The target was a LytTr DNA-binding domain-containing protein from Bacillaceae.

Target sequence: MPVPYEEVMFLEAHNRKTWVQSERGTGTHKFTLSEVEFHLPEEMFLRCHRSYIINVNYIVEIQPDSHSTFLLVMKDGTKIPVSQTYASQFRRILSF

Starting nanobody, numbered sequentially along the chain: QVQLVESGGGLVQAGGSLRLSCAASGRTSTILTMGWFRQAPGKERDIVAAINWNLGFLYYADSVKGRFTISRDNAKNTVYLQMNSLKPEDTAVYYCNAKVKGPGPGEEYDSWGQGTQVTVSS

The two are predicted to dock like this:
Amino acid sequence: MPVPYEEVMFLEAHNRKTWVQSERGTGTHKFTLSEVEFHLPEEMFLRCHRSYIINVNYIVEIQPDSHSTFLLVMKDGTKIPVSQTYASQFRRILSF
Amino acid sequence: QVQLVESGGGLVQAGGSLRLSCAASGRTSTILTMGWFRQAPGKERDIVAAINWNLGFLYYADSVKGRFTISRDNAKNTVYLQMNSLKPEDTAVYYCNAKVKGPGPGEEYDSWGQGTQVTVSS
Repeated sequence: MPVPYEEVMFLEAHNRKTWVQSERGTGTHKFTLSEVEFHLPEEMFLRCHRSYIINVNYIVEIQPDSHSTFLLVMKDGTKIPVSQTYASQFRRILSF
Repeated sequence: QVQLVESGGGLVQAGGSLRLSCAASGRTSTILTMGWFRQAPGKERDIVAAINWNLGFLYYADSVKGRFTISRDNAKNTVYLQMNSLKPEDTAVYYCNAKVKGPGPGEEYDSWGQGTQVTVSS
């Protein structure tokens, strides 16, 4: 059964697979993060790292990390990095 | 236009606590994020904490994490900054800030309060 976008917390590129973390559990997706990104709702999903796309509705806290980078604390407690390449755009889009 | 009024500043000994409040009025439906900045003498105004209005996520500067808590009144357009375990280096003028949606696509403006002095003595 497909997982509704609203239940997806984040996607991760790991071990040559695209993993989908959702409220229903962990799944896989056949497309790469770059391919999936084009199909995800822009108002809901944001690329924050070459290995991560996150759902903004599941961010609980944003923490400074180092050298203008950030860590995102997700609803399930997972910490996801916002890399330097994405950091300034990420800050602008989320208004912090 | 959004108007911000801070209160709660004062003089406190190191290790003490203060709670700042900021009430927003006016076109409050345009608020995207509210938060607190501070400016010590001779220094730049730096972010302290923020809360995203619609998504609810929080942000804290590394220097205050674990000691300060930002929160929001569910029924009002008011944010609070609970400041615990205060240190002399927390001495500054604290400014409430709102990031506000502008009329054009992607446009944002900052709105600022008047500032409230916090002084932490040794």

All structures and binding effects described here were predicted by computation, and none was measured.

## Candidate 1

L32R+N54K+G106D+E107D was predicted to be advantageous and became the working design. In CDR1, L32 had only grazed target S95, whereas the longer arginine packed against it. Binder positions 54 (CDR2), 106 and 107 (CDR3) made no lasting target contact before or after. The closer packing may have helped, but the four mutations were not tested separately.

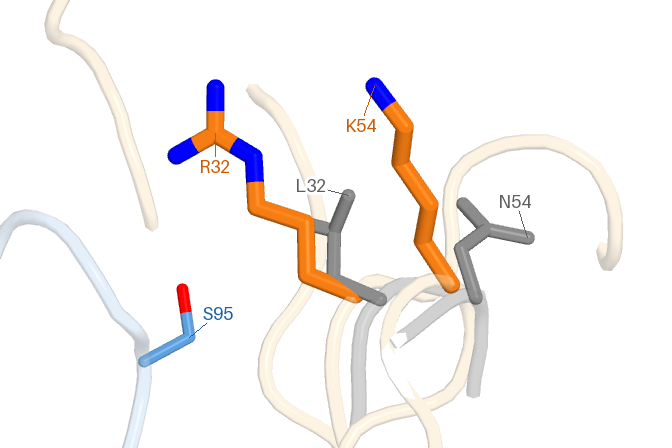
L32R and N54K with target S95; in the close-ups, old side chains are gray, new ones orange and target residues blue. Here and below, any dashes link polar atoms that lie close in one sampled model; the discussion ignores those that don't recur across predictions.

## Candidate 2

F57L+L58V+D106N+E108D was expected to reduce affinity sharply and was discarded. No reliable binding mode emerged. In the working design's CDR2, F57 packed against target I59, V60, I62, L94 and F96, while L58 formed backbone hydrogen bonds with target V60 and I62. Binder E108 hydrogen-bonded to target S95, and binder D106 had no persistent partner. Shortening residues 57 and 108 could each have weakened a contact.

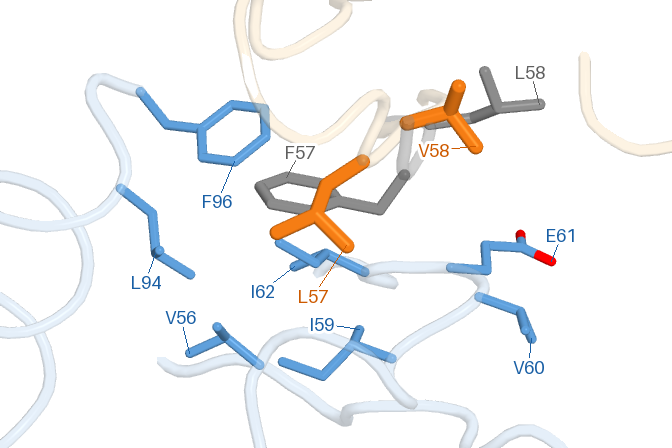
F57L and L58V beside target V56, I59, V60, I62, L94 and F96.

## Candidate 3

L58F+Y59N was predicted to destabilize the complex severely, and the nanobody could no longer be placed with confidence. Binder Y59, in CDR2, had rested against target I62, P64, F70 and F96. A small, polar asparagine would cover this hydrophobic surface poorly, although the bulkier phenylalanine might also have disturbed the backbone pairing at binder position 58.

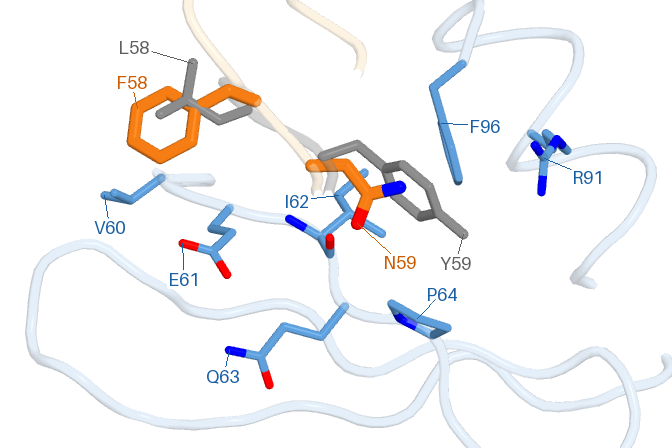
L58F and Y59N laid onto the earlier pose, near target V60, I62, P64 and F96.

## Candidate 4

M34L was predicted to be tolerated, with essentially no change, and the working design kept methionine. Neither side chain at this CDR1 position engaged the target consistently, as might be expected of a conservative hydrophobic exchange away from the contact surface.

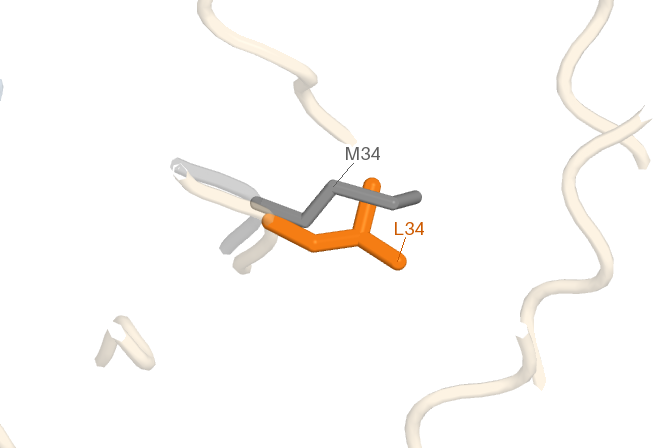
M34L, with no target residue close enough to be drawn.

## Candidate 5

With N52P, predicted affinity decreased steeply. N52, in CDR2, had hydrogen-bonded to the backbone of target L94, and the variant had no dependable docked structure. Proline cannot donate that bond, but its ring also constrains the main chain, so distortion of the loop leading to binder F57 and Y59 was a plausible cause.

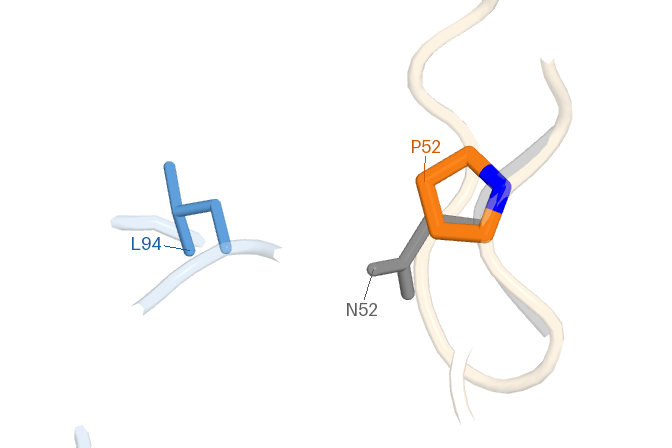
N52P superimposed on the earlier pose, beside target L94.

## Candidate 6

T33G+N52H was predicted to be highly damaging and left the binding orientation uncertain. T33, in CDR1, had packed on target S95 and hydrogen-bonded to its backbone, next to the bond between binder N52 and target L94. Glycine offers no side chain for either role, but histidine was introduced at the same time, so the loss could not be assigned to one mutation.

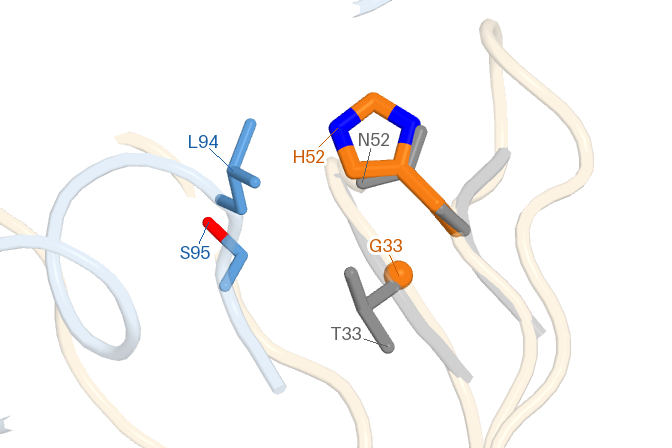
T33G and N52H overlaid on the earlier pose, with target L94 and S95.

## Candidate 7

T33I alone was expected to reduce affinity greatly, and no convincing complex was obtained. Isoleucine retains the branching of threonine but is larger and lacks its hydroxyl. This suggested that the backbone of target S95 needed a small, polar partner, which extra hydrophobic bulk could not replace.

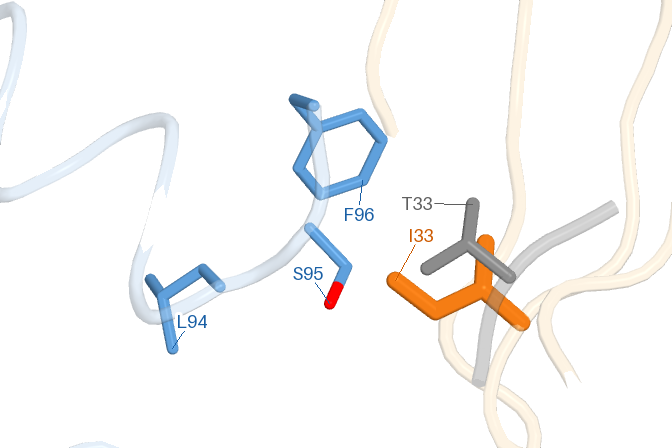
T33I next to target L94, S95 and F96.

## Candidate 8

Predicted affinity fell markedly with F57W+L58F+Y59H+D106A, for which no trustworthy arrangement was found. Three consecutive CDR2 contact residues changed together, along with a CDR3 residue that had no steady contact. Tryptophan may have crowded the site of binder F57, and histidine would be a smaller, more polar cover for target P64 and F70 than tyrosine. Their separate effects remained unknown.

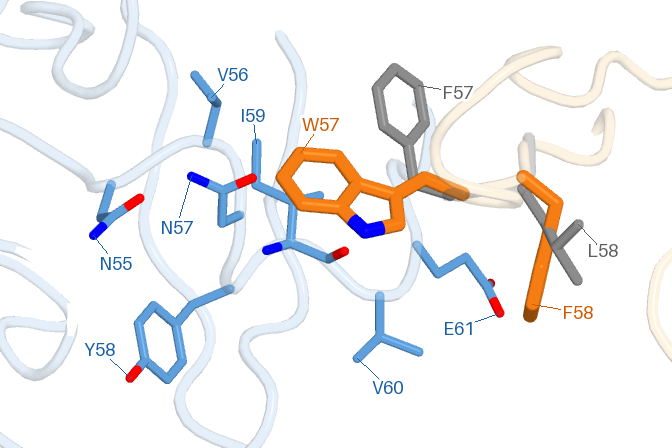
F57W and L58F placed on the earlier pose, alongside target N55 through E61.

## Candidate 9

F57E was predicted to be strongly damaging and gave no credible pose. It put a carboxylate where the binder's phenyl ring had lain among target I59, I62, L94 and F96. Burying a charge among such nonpolar side chains is costly, and the aromatic packing would have been lost as well.

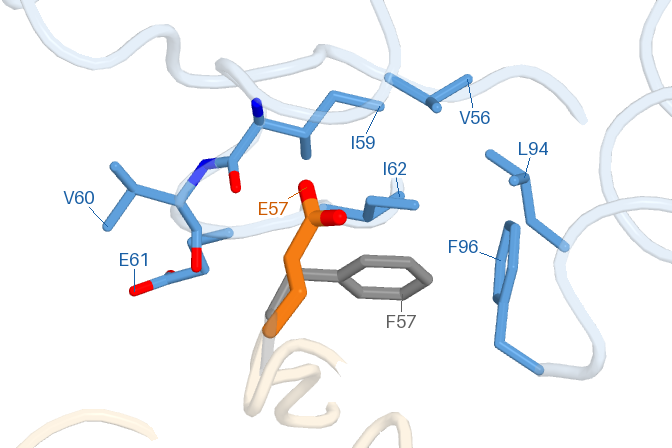
F57E laid onto the earlier pose, among target I59, V60, I62, L94 and F96.

## Candidate 10

F57G was predicted to destabilize the complex considerably, with the binder's placement left unresolved. Glycine introduced no charge, but it would leave the target's hydrophobic patch uncovered and make CDR2 more flexible. The ring itself therefore seemed to matter.

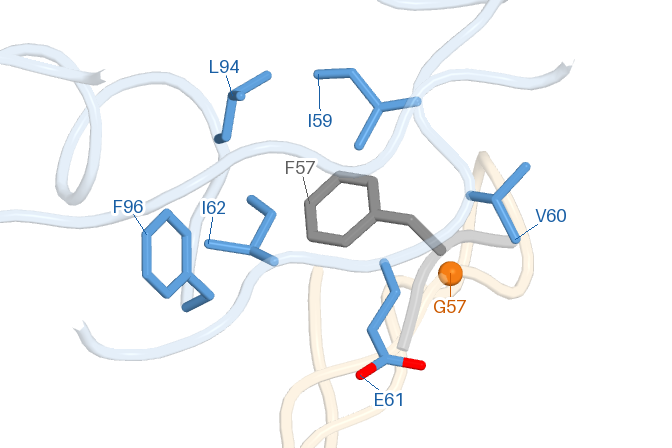
F57G on the earlier pose, facing target I59, V60, I62, L94 and F96.

## Candidate 11

F57L, this time alone, brought a large decrease in predicted affinity and no well-defined binding mode. Hydrophobicity was evidently insufficient: the patch between target I62 and L94 appeared to need the size and flat face of phenylalanine. This mutation could by itself have accounted for the outcome of candidate 2.

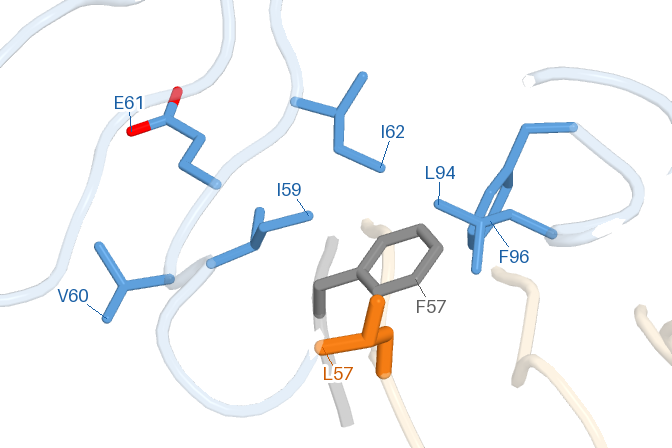
F57L with target I59, V60, I62, L94 and F96.

## Candidate 12

R32L+T33S+L55R+L58K was expected to reduce affinity and was not retained. Binder L32 and S33 only brushed target S95, the hydrogen bond from position 33 disappeared, and binder K99 lost its packing on the same serine. In CDR2, R55 kept leucine's contact with target V56 and added a hydrogen bond to the backbone of target E43, while K58 preserved the backbone pairing. Framework K65 also gained contact with target Q63. These gains apparently did not offset the looser hold on target S95.

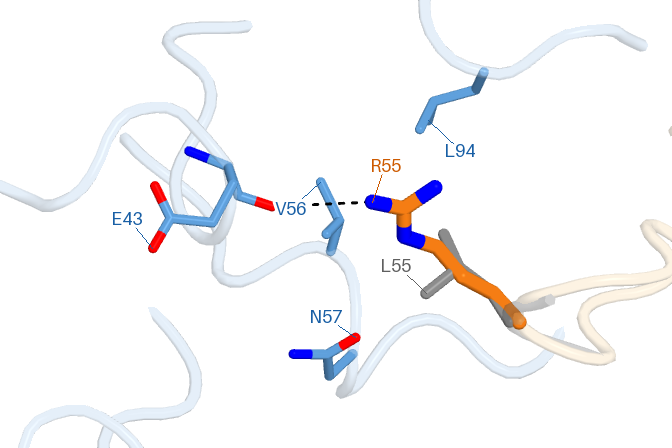
L55R near target E43, V56, N57 and L94.

## Candidate 13

T33S+L58K, without the other two mutations, was predicted to stabilize the complex and was carried forward. Serine kept a hydroxyl and reproduced threonine's packing and hydrogen bond at target S95. Binder K58 paired with target V60 and I62 as leucine had, since those bonds use the main chain. The unchanged contacts did not explain the gain, but the comparison implicated R32L, L55R or both in the preceding loss.

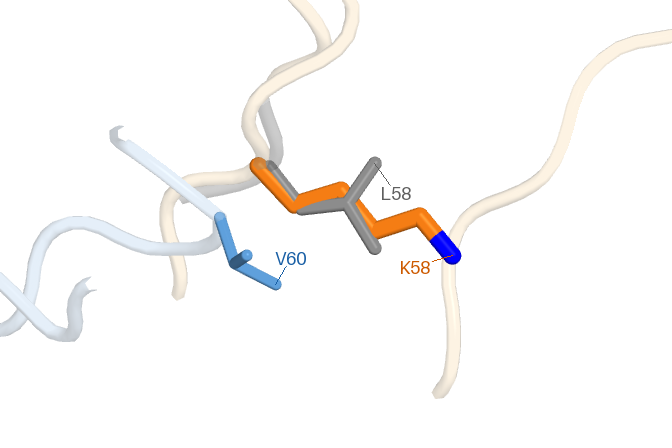
L58K beside target V60.

## Candidate 14

N52H, now in the presence of S33 and K58, was expected to enhance affinity and joined the working design. Histidine gave up the hydrogen bond to target L94 and made only a glancing contact there, while binder F57 ceased to pack on target F96. The contacts thus offered no reason for the improvement. They did show that the asparagine's bond was dispensable here, pointing toward backbone strain in candidate 5, and toward T33G or the different background in candidate 6.

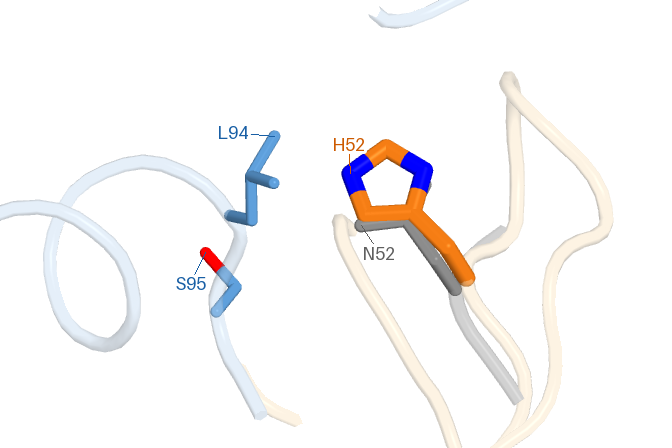
N52H with target L94 and S95.

## Candidate 15

Predicted affinity decreased with R32S, so arginine was kept. By this stage binder R32 made only marginal contact with target S95. Serine formed a hydrogen bond to that residue, and binder F57 regained its packing on target F96, so the contacts did not account for the decline. Arginine may have contributed through its charge or its influence on CDR1 conformation.

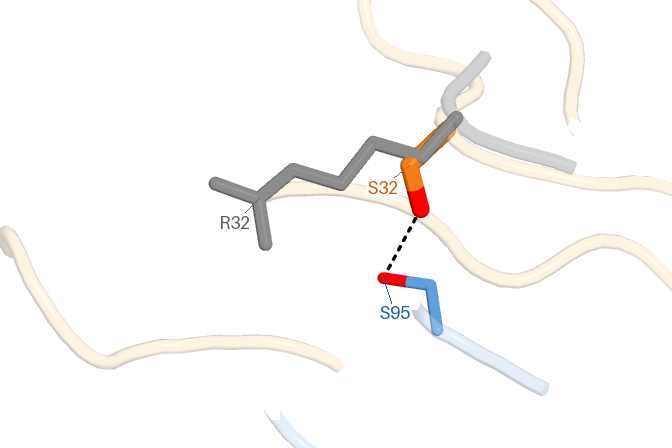
R32S next to target S95.

## Candidate 16

S33D was predicted to be very damaging, and the complex could not be modelled reliably. Binder S33 had packed on target S95 and hydrogen-bonded to its backbone. Aspartate is polar too, but it is charged and cannot normally donate a side-chain hydrogen bond. Together with T33I, this suggested a requirement for a small, neutral hydroxyl residue.

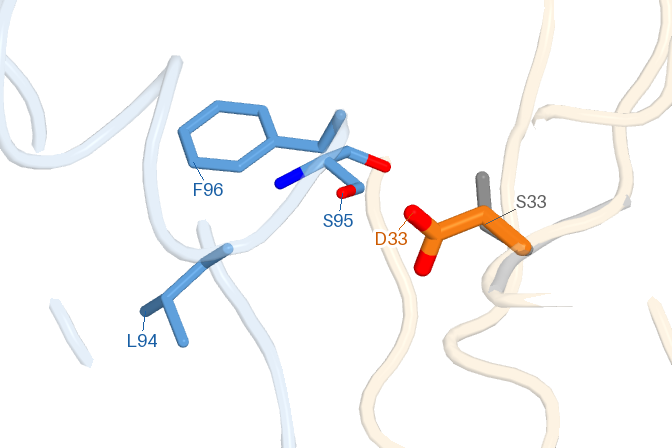
S33D superimposed on the earlier pose, near target L94, S95 and F96.

## Candidate 17

F57Y+Y59I was expected to reduce affinity drastically and produced no secure docking. Binder F57 had packed on target I59, V60, I62 and L94, where an added hydroxyl might be hard to bury. Isoleucine at binder position 59 would lack the broad ring that had covered target I62, P64, F70 and F96. Either mutation could have been responsible.

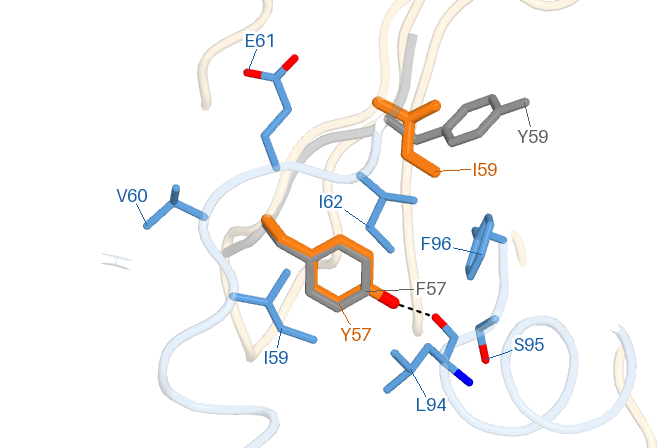
F57Y and Y59I with target I59 through I62 and L94 through F96.

## The final design and the target's preferences

Candidate 14 was the best design overall. It carried L32R+T33S+N52H+N54K+L58K+G106D+E107D and was predicted to bind far better than the starting nanobody, although its modelled interface was only moderately certain.

Final sequence: QVQLVESGGGLVQAGGSLRLSCAASGRTSTIRSMGWFRQAPGKERDIVAAIHWKLGFKYYADSVKGRFTISRDNAKNTVYLQMNSLKPEDTAVYYCNAKVKGPGPDDEYDSWGQGTQVTVSS

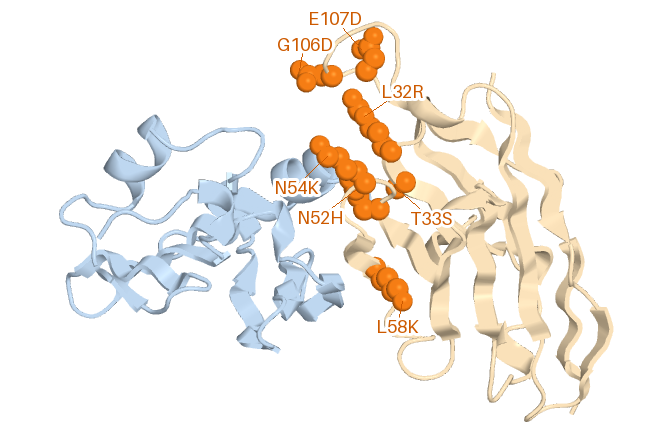
The final complex, with the target pale blue, the binder pale orange and side chains differing from the start as orange spheres.

The predictions favored an interface centered on CDR2, with binder F57 and Y59 covering the hydrophobic surface around target I62, L94 and F96. Every replacement tried for F57 fared much worse, as did those for Y59, though the latter were never tested alone. Between them, position 58 paired its backbone with the target strand at V60 and I62 and accepted leucine or lysine. At the periphery, binder L55 packed on target V56 and N57, framework Y60 and D62 touched target E61 and P64 respectively, and framework K65 formed a salt bridge with target E61.

Around target S95, the predictions favored serine or threonine at binder position 33, supported by packing from K99 and a hydrogen bond from E108. Arginine was preferred at 32 and, alongside S33, histidine at 52, for reasons the contacts left unclear. They argued against proline at 52, a bulky hydrophobic or acidic residue at 33, and giving up either CDR2 aromatic ring.